# What Does a Charged, Greasy Edge Ask of a Nanobody?

How do you hold a protein surface that is oily and positively charged at once? That is the problem on this face of the target, the Doc toxin (death on curing protein) from *Methylovulum miyakonense*. Its strands offer L7, I20, P22 and I82 for greasy contact, with K19, R21 and R80 set among them. K60 and the oily I58 wait in a nearby loop.

The target sequence: MVNKIYLAQIYFTDLSAYKIRPILVIKELDNDCICLQLTSQYRDNRIKLTNDDLIDGILKTDSLIIVPKNFTLHKTVLKRYIGEIKREKAVDIYKNFCKEIGCNK

The binder is a nanobody, numbered sequentially along its chain, and this starting design is the first incumbent: QVQLVESGGGLVQPGGSLRLSCAASRSLLKFVGVGWYRQAPGKERESVASHFKDYPPEYADSVKGRFTISRDNAKNTVYLQMNSLKPEDTAVYYCTTYEEGASHLSWGQGTQVTVSS

Here is the predicted structure of the unmutated complex.
């Protein structure tokens, strides 16, 4: 499931309600995964993601990957497979994530 | 809170067909997604088919090519057409809906499908 994009059920931090959002899995754990969120809303987001970056599947629209914000999600909230990113794009995303959290010593 | 009622299950021979229905208590247009899950005795509930807004329907590999999810918005009903049924398809089938802003997923009570000679 690493480097794959899914629609996920994501709760607000107060757990009052959920929304359905696309996410990229960057690390698989036993019953969980570490994920980055995709958005179509332009902000100070750094990493563009387009259909040219996929080896499988289709994005509805050009997207942006939010870094370094991340989630640990239980695998059962991943509701619909969307696609898989190319290895070269994954490396780019991982480098940017590490840069943003200060692991580039 | 939406109410969901599944129907159309039953006993069928291998190779047979069934069409499951899921009646919703409100408009299907309120949902960003609909789905079918199944649970066999002693097994965990598994996704069978789903249809999220703006994406094609998706199927479990074990049912791909045999099952088709569809809907009738006028009747507020979701369907699962099951063809070429196999004994391993024996399970209780549940429908679910995804409504953003809800506190929980909505589930029906299930309908039994039994495939046996």
């Amino acid at each position: 499931m690493v480097n794959k994009i899914y629609l996920a059920q994501i709760y607000f931090t107060d757990l009052s309600a959920y929304k359905i959002r696309p996410i990229l899995v960057i690390k698989e754990l036993d019953n969980d995964c570490i994920c980055l969120q995709l958005t179509s809303q332009y902000r100070d987001n750094r990493i563009k993601l387009t259909n040219d970056d996929l080896i499988d599947g289709i994005l509805k629209t050009d997207s942006l990957i939010i870094v370094p914000k991340n989630f640990t999600l239980h695998k059962t909230v991943l509701k619909r497979y969307i696609g898989e990113i190319k290895r070269e794009k994954a490396v780019d995303i991982y480098k940017n994530f590490c840069k943003e959290i200060g692991c580039n010593k | 809170q939406v109410q969901l009622v599944e129907s159309g299950g039953g006993l069928v021979q291998p190779g047979g067909s069934l069409r499951l229905s899921c009646a919703a208590s409100r408009s299907l247009l309120k949902f960003v997604g609909v789905g079918w899950y199944r649970q066999a005795p002693g097994k965990e509930r598994e996704s069978v088919a789903s249809h999220f807004k703006d994406y094609p329907p998706e199927y479990a590999d074990s049912v791909k090519g045999r099952f088709t999810i569809s809907r009738d918005n006028a009747k507020n009903t979701v369907y699962l057409q099951m063809n070429s049924l196999k004994p391993e398809d024996t399970a209780v089938y549940y429908c679910t809906t995804y409504e953003e802003g809800a506190s929980h997923l909505s589930w029906g009570q299930g309908t039994q499908v039994t495939v046996s000679s």

Structures and outcomes alike are computed: a prediction model expects these effects, and real binding may differ.

At the start, the binder's second loop (CDR2) sets F52 and Y55 on the oily strands and lets D54 and E58 pair with K60 and R80. Its third loop (CDR3) runs beside target residues Y18 to R21, with E100 reaching R21. Which of these arrangements can be improved?

## 1. D54T, T97N and G101R

What should we predict for complex formation when D54T in CDR2 joins T97N and G101R in CDR3? It is predicted to be disfavoured, so the incumbent stays. D54 held K60 by a salt bridge, and T54 keeps only the contact. N97 stays at the edge of Y18, as T97 did. G101 shared a backbone hydrogen bond with Y18; R101 loses it and leans on F12 instead. Nearby, E100 gives up its contact with K19. A long side chain where glycine had none probably disturbs this close pairing, though three mutations came together.

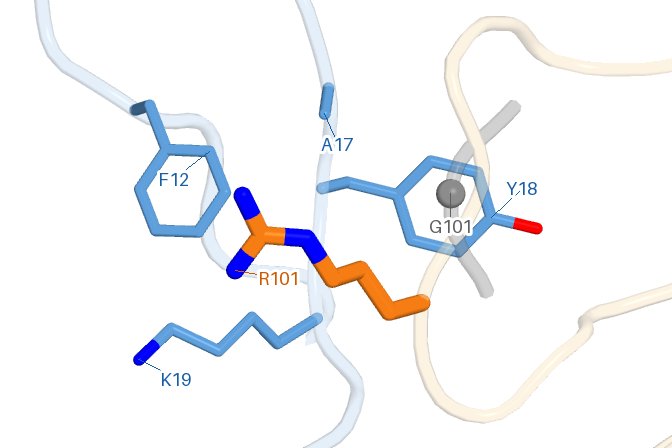
Close-up of G101R with target residues F12, A17, Y18 and K19; the old side chain is gray, the new one orange and the target blue. Only one of the repeated predictions is pictured each time, with dashes for its possible hydrogen bonds; the description keeps to bonds found in a majority of the models.

## 2. Y55F, T97Y and E100Y

Would Y55F in CDR2, with T97Y and E100Y in CDR3, compromise the hold on the target? Yes, severely, by prediction, and the incumbent stays. The model finds no dependable placement for this variant, so its new contacts can't be read. We can say what was at stake: Y55 lay against L7, R80 and I82, while E100 touched K19, bonded to the backbone of I20 and paired with R21. Tyrosine has no negative charge to offer R21, which may be part of the trouble.

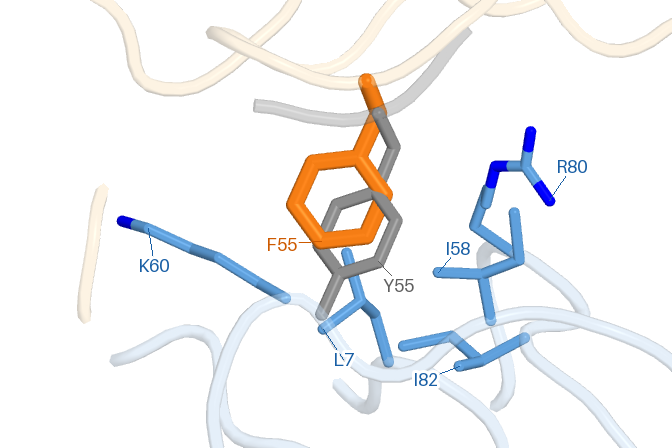
Close-up of Y55F, the variant laid onto the earlier design's pose, with target residues L7, I58, K60, R80 and I82.

## 3. Y98F, E100G and A102G

Suppose you are deciding whether to order a variant with three CDR3 mutations, Y98F, E100G and A102G. Is it better or worse than the incumbent? Far worse, by prediction, so nothing is carried forward. Again no reliable pose emerges. In the incumbent, Y98 covers I20 and K79, E100 pairs with R21, and A102 both touches Y18 and shares a backbone hydrogen bond with it. Glycine at 100 has no side chain with which to reach R21, a likely contributor, but the three changes can't be separated.

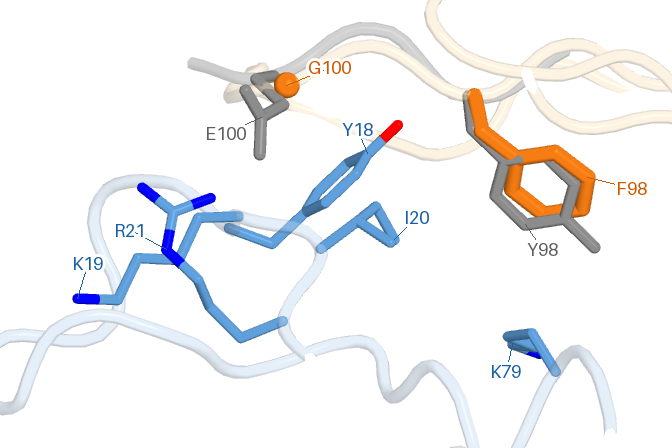
Close-up of E100G and Y98F, the variant laid onto the earlier design's pose, with target residues Y18, K19, I20, R21 and K79.

## 4. P56Y and S103G

Is the variant with P56Y in CDR2 and S103G in CDR3 worse at binding than the incumbent? Yes, it is predicted to be far worse, and the incumbent stays. P56 gave R80 a hydrogen bond from its backbone, and S103 gave one to Y11 in the same way. The model settles on no trustworthy arrangement for the replacements, so the contacts don't tell us which mutation did the harm, or why.

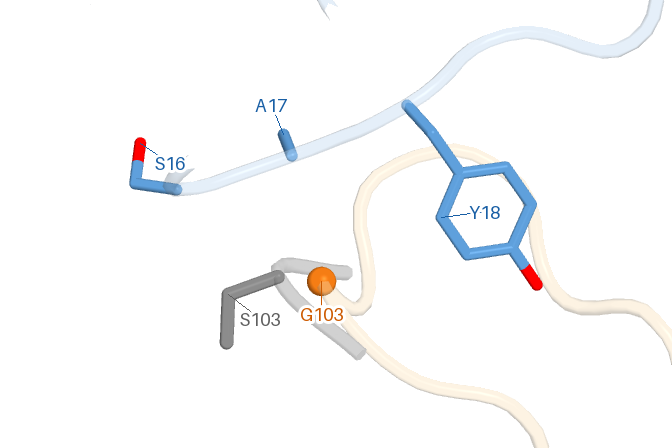
Close-up of S103G with target residues S16, A17 and Y18.

## 5. Y98W and E100D

Two more changes in CDR3: what do Y98W and E100D do to complex formation? It is predicted to be favoured, and this variant becomes the incumbent. W98 keeps the old contacts with I20 and K79, then adds Y18 and a hydrogen bond to Q9. D100 is shorter than E100 but equally negative, and it keeps all three of its partners: K19, the I20 backbone and R21. S103 loses its bond to Y11. Tryptophan's larger aromatic surface probably helps, although the pair was tested together.

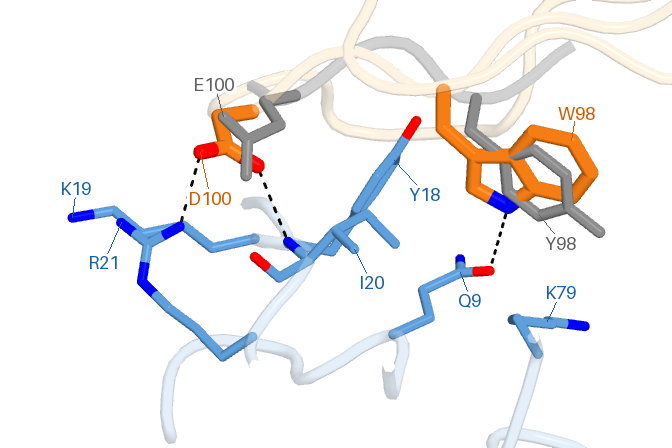
Close-up of E100D and Y98W with target residues Q9, Y18, K19, I20, R21 and K79.

## 6. D54G, P56Y and S103T

Would D54G and P56Y in CDR2, plus S103T in CDR3, weaken the hold? Very likely: the predicted loss is large, and the incumbent stays. G54 keeps only a fleeting contact with K60, where D54 had a salt bridge. Y56 keeps the backbone hydrogen bond to R80, but its new ring finds no notable partner. T103 grazes Y11, S16 and A17, much as S103 did, without reaching Y18. These modest differences don't fully explain so steep a fall.

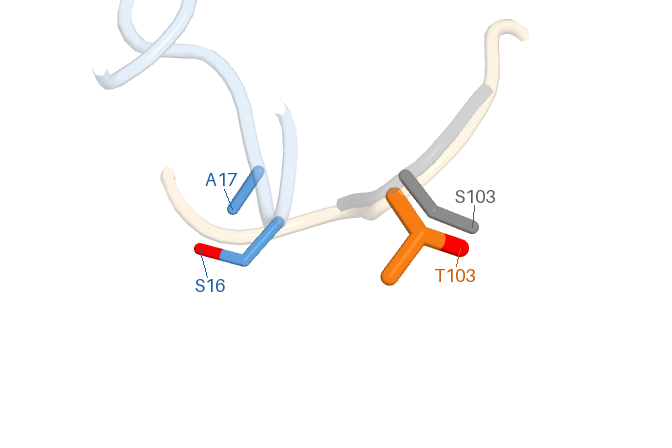
Close-up of S103T with target residues S16 and A17.

## 7. S50E, D100Q and L105H

If you could order S50E in CDR2 with D100Q and L105H in CDR3, would you expect better or worse binding than the incumbent's? Worse, says the prediction, and the incumbent stays. E50 remains only at the fringe of K79, as S50 was. H105 still rests on Y18, as L105 did. The clear change is at 100: Q100 touches K19 and I20 and keeps the bond to I20's backbone, but the salt bridge with R21 is gone. Losing that negative charge is the likeliest reason.

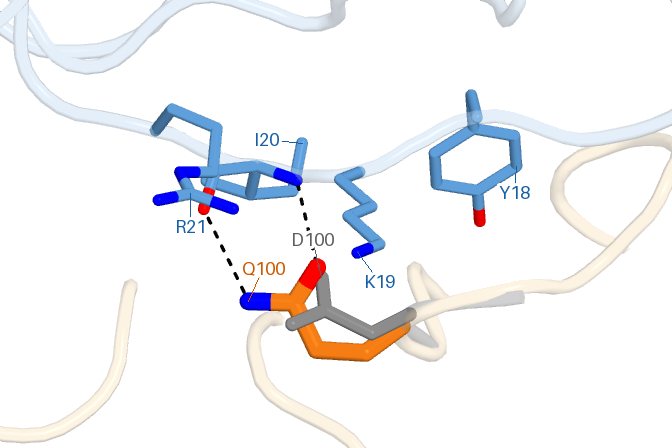
Close-up of D100Q with target residues Y18, K19, I20 and R21.

## 8. E58Y and L105E

Is the variant with E58Y in CDR2 and L105E in CDR3 worse than the incumbent? No, it is predicted to be about equivalent, so the incumbent stays. Y58 still lies against R80 but gives up E58's salt bridge. E105 leaves Y18, which L105 had covered, and forms a salt bridge with K79. One charge pair goes and another arrives, so the two trades probably offset each other.

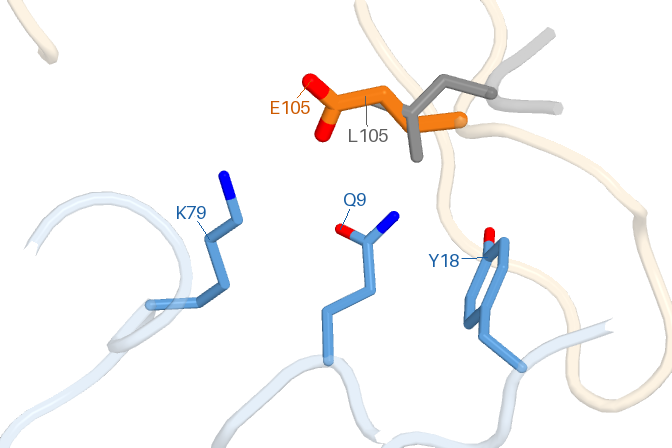
Close-up of L105E with target residues Q9, Y18 and K79.

## 9. P56Y, E58Y and L105E

Now put P56Y into CDR2 alongside that same pair, E58Y and L105E. What happens to complex formation? It is predicted to be favoured, and all three mutations enter the incumbent. Y58 and E105 behave as before. Y56 covers I58 and K60 while keeping the backbone bond to R80. W98 now touches Q9 as well, though F52 leaves K79 and D54 leaves K60. Since the pair alone changed little, the gain points to Y56 in this setting, probably through its broad aromatic ring. In its earlier outing with a readable pose, that ring missed I58 and K60.

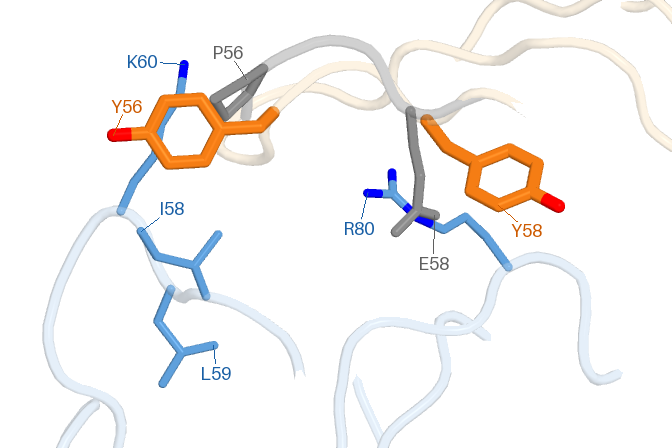
Close-up of P56Y and E58Y, the old binder laid onto the new pose, with target residues I58, L59, K60 and R80.

## 10. V32L and Y56R

Would V32L in CDR1 and Y56R in CDR2 compromise the hold? Yes, and by a large margin in the prediction; the incumbent stays. L32 meets I20 just as V32 did. R56 keeps the backbone bond to R80 but loses both I58 and K60. F52 regains K79, while W98 lets go of Q9. A positive side chain is probably a poor choice beside K60 and R80, though V32L can't be cleared of blame.

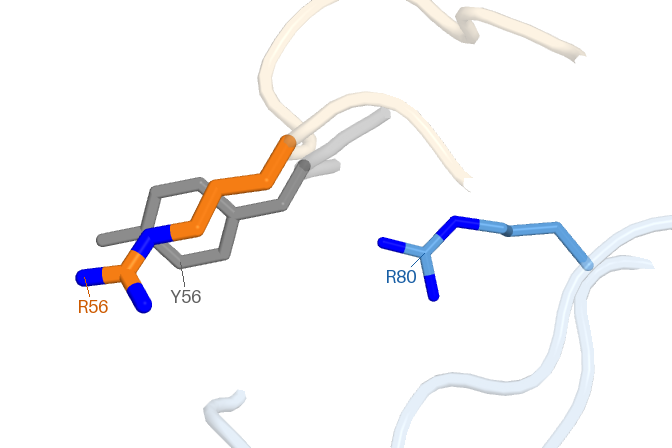
Close-up of Y56R, the old binder laid onto the new pose, with target residue R80.

## 11. G101L and A102L

Imagine choosing whether to order G101L and A102L, neighbours in CDR3. Better or worse than the incumbent? Far worse, by prediction, and the incumbent stays. Both residues share backbone hydrogen bonds with Y18, and A102 also touches it. With leucine at both positions the model gives no pose firm enough to read. Bulk at 101 probably crowds the close approach, but the two changes aren't separated.

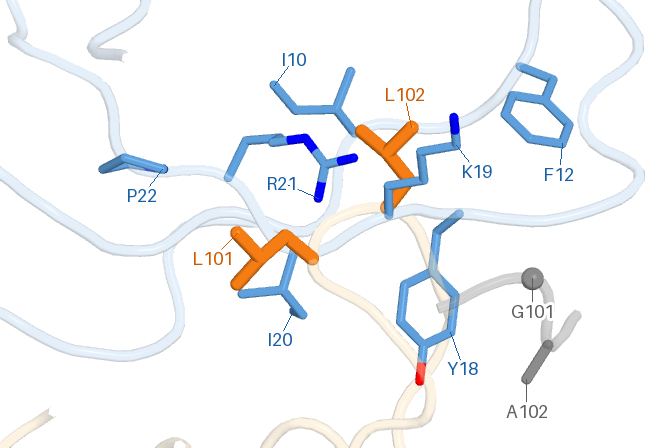
Close-up of A102L and G101L, the variant laid onto the earlier design's pose, with target residues I10, F12, Y18, K19, I20, R21 and P22.

## 12. G101S and E105T

Is a much smaller change at 101, G101S, any worse when paired with E105T, also in CDR3? Yes, it is predicted to be far worse, so the incumbent stays. Yet S101 keeps the backbone bond with Y18. T105 exchanges E105's salt bridge with K79 for a hydrogen bond to Q9, and W98 loses its own contact with Q9. These contacts don't account for so large a drop.

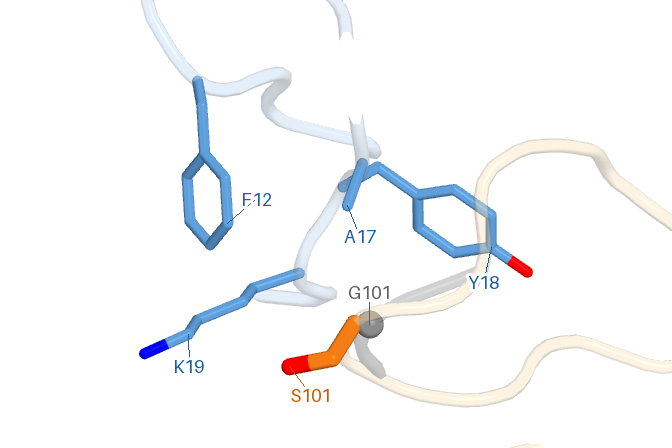
Close-up of G101S with target residues F12, A17, Y18 and K19.

## 13. S50E and D54G

What should we predict for complex formation with two CDR2 mutations, S50E and D54G? It is predicted to be favoured, and the variant becomes the incumbent. S50 only brushed R80; E50 forms a salt bridge with it. G54 stays at the margin of K60, where D54 already was. Y55 gains P22, while F52 leaves R80, W98 leaves Q9 and E105 loses its pairing with K79. A negative charge meeting R80 is the likely benefit, though D54G came along with it.

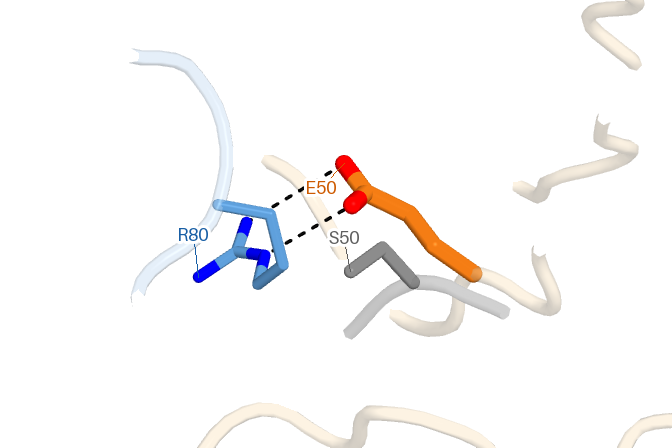
Close-up of S50E with target residue R80.

## 14. E50S and Y56S

Would putting serine at two CDR2 positions, E50S and Y56S, loosen the hold? Yes, that is the prediction, and the incumbent stays. S50 has no lasting contact with the target, so the salt bridge with R80 is gone. S56 hydrogen-bonds to R80 but gives up I58 and K60. F52 picks up K79 and R80, and Y55 exchanges P22 for K60. Small, neutral serines probably can't replace both a charge and an aromatic surface; which loss matters more stays open.

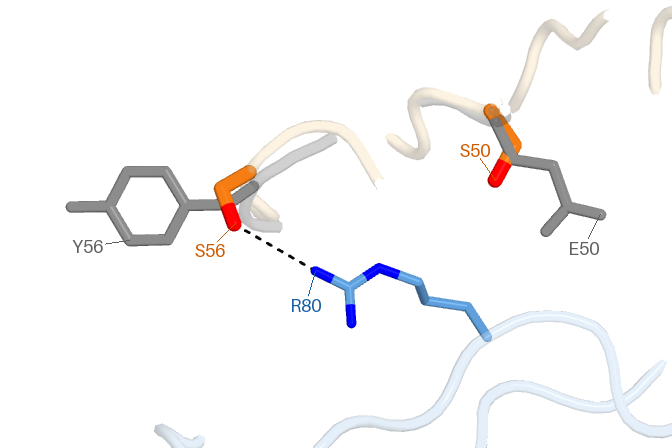
Close-up of Y56S and E50S, the old binder laid onto the new pose, with target residue R80.

## 15. F52Y and G101M

Should you order F52Y in CDR2 with G101M in CDR3, if more contact is what you want? The prediction says binding would be far worse than the incumbent's, which stays. Y52 keeps L7 and I20 and adds R80. M101 reaches F12 and K19 and even keeps the backbone bond with Y18. But Y55 loses P22, and W98 loses I20. The bulk at 101 may cost more among its neighbours than it earns.

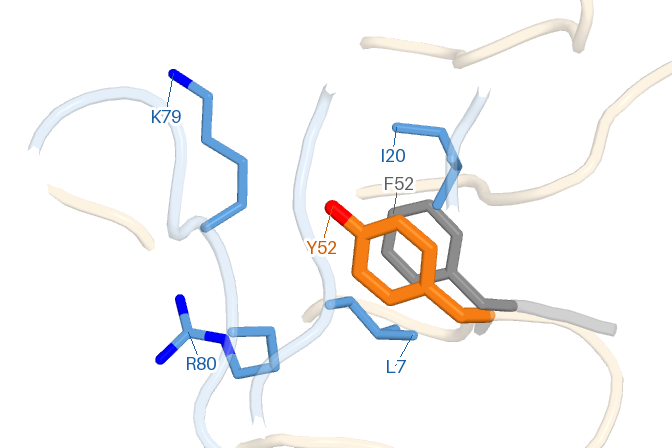
Close-up of F52Y with target residues L7, I20, K79 and R80.

## 16. E50Q, T97Y and D100I

Is a variant worse if E50Q in CDR2 and D100I in CDR3 remove two negative charges, with T97Y added in CDR3? Yes, it is predicted to be far worse, and the incumbent stays. E50 paired with R80, and D100 paired with R21 while also holding K19 and the I20 backbone. No dependable pose shows what replaces them. Neither glutamine nor isoleucine can supply the missing charge, which probably matters, though T97Y may contribute.

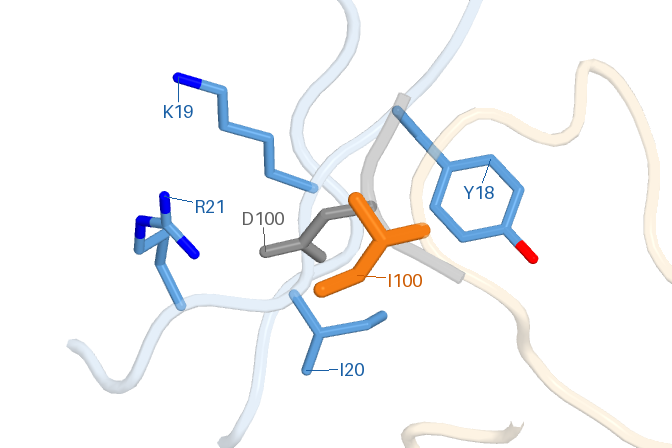
Close-up of D100I with target residues Y18, K19, I20 and R21.

## The incumbent at the close

So which design is best overall? It is the variant from S50E and D54G, which also carries Y98W, E100D, P56Y, E58Y and L105E. It is predicted to bind far better than the starting design: QVQLVESGGGLVQPGGSLRLSCAASRSLLKFVGVGWYRQAPGKERESVAEHFKGYYPYYADSVKGRFTISRDNAKNTVYLQMNSLKPEDTAVYYCTTWEDGASHESWGQGTQVTVSS

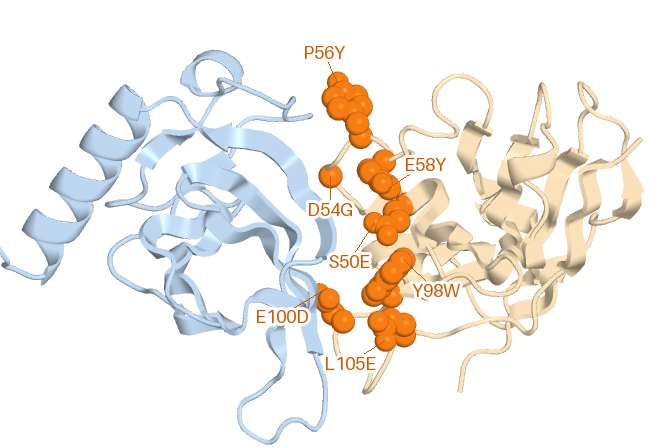
The whole final complex, with the target pale blue, the binder pale orange and the side chains that differ from the start as orange spheres.

## What does this target want from a binder?

The predictions favor an acid at 100, facing R21 and K19. Glutamate and aspartate both serve there, while every neutral replacement sat in a losing variant. At 98 they favor tryptophan, spread over Y18 and I20. At 101 they favor glycine: arginine, leucine, serine and methionine all came with losses, even where the backbone bond to Y18 survived. Small A102 is best left alone, since glycine and leucine both lost in company.

In CDR2, tyrosine at 56 looks useful when its ring reaches I58 and K60; arginine and serine there lost. Glutamate at 50 seems to help when it actually pairs with R80. Tyrosine at 58 is tolerated, as is glutamate at 105. F52 and Y55 supply aromatic cover over L7, and their replacements appeared only in losing sets.

What should you avoid? Chiefly, removing the acid at 100, adding positive charge near K60 and R80, and adding bulk at 101. Most of these mutations were tested in company, so treat each lesson as a lead to test singly, and in the laboratory.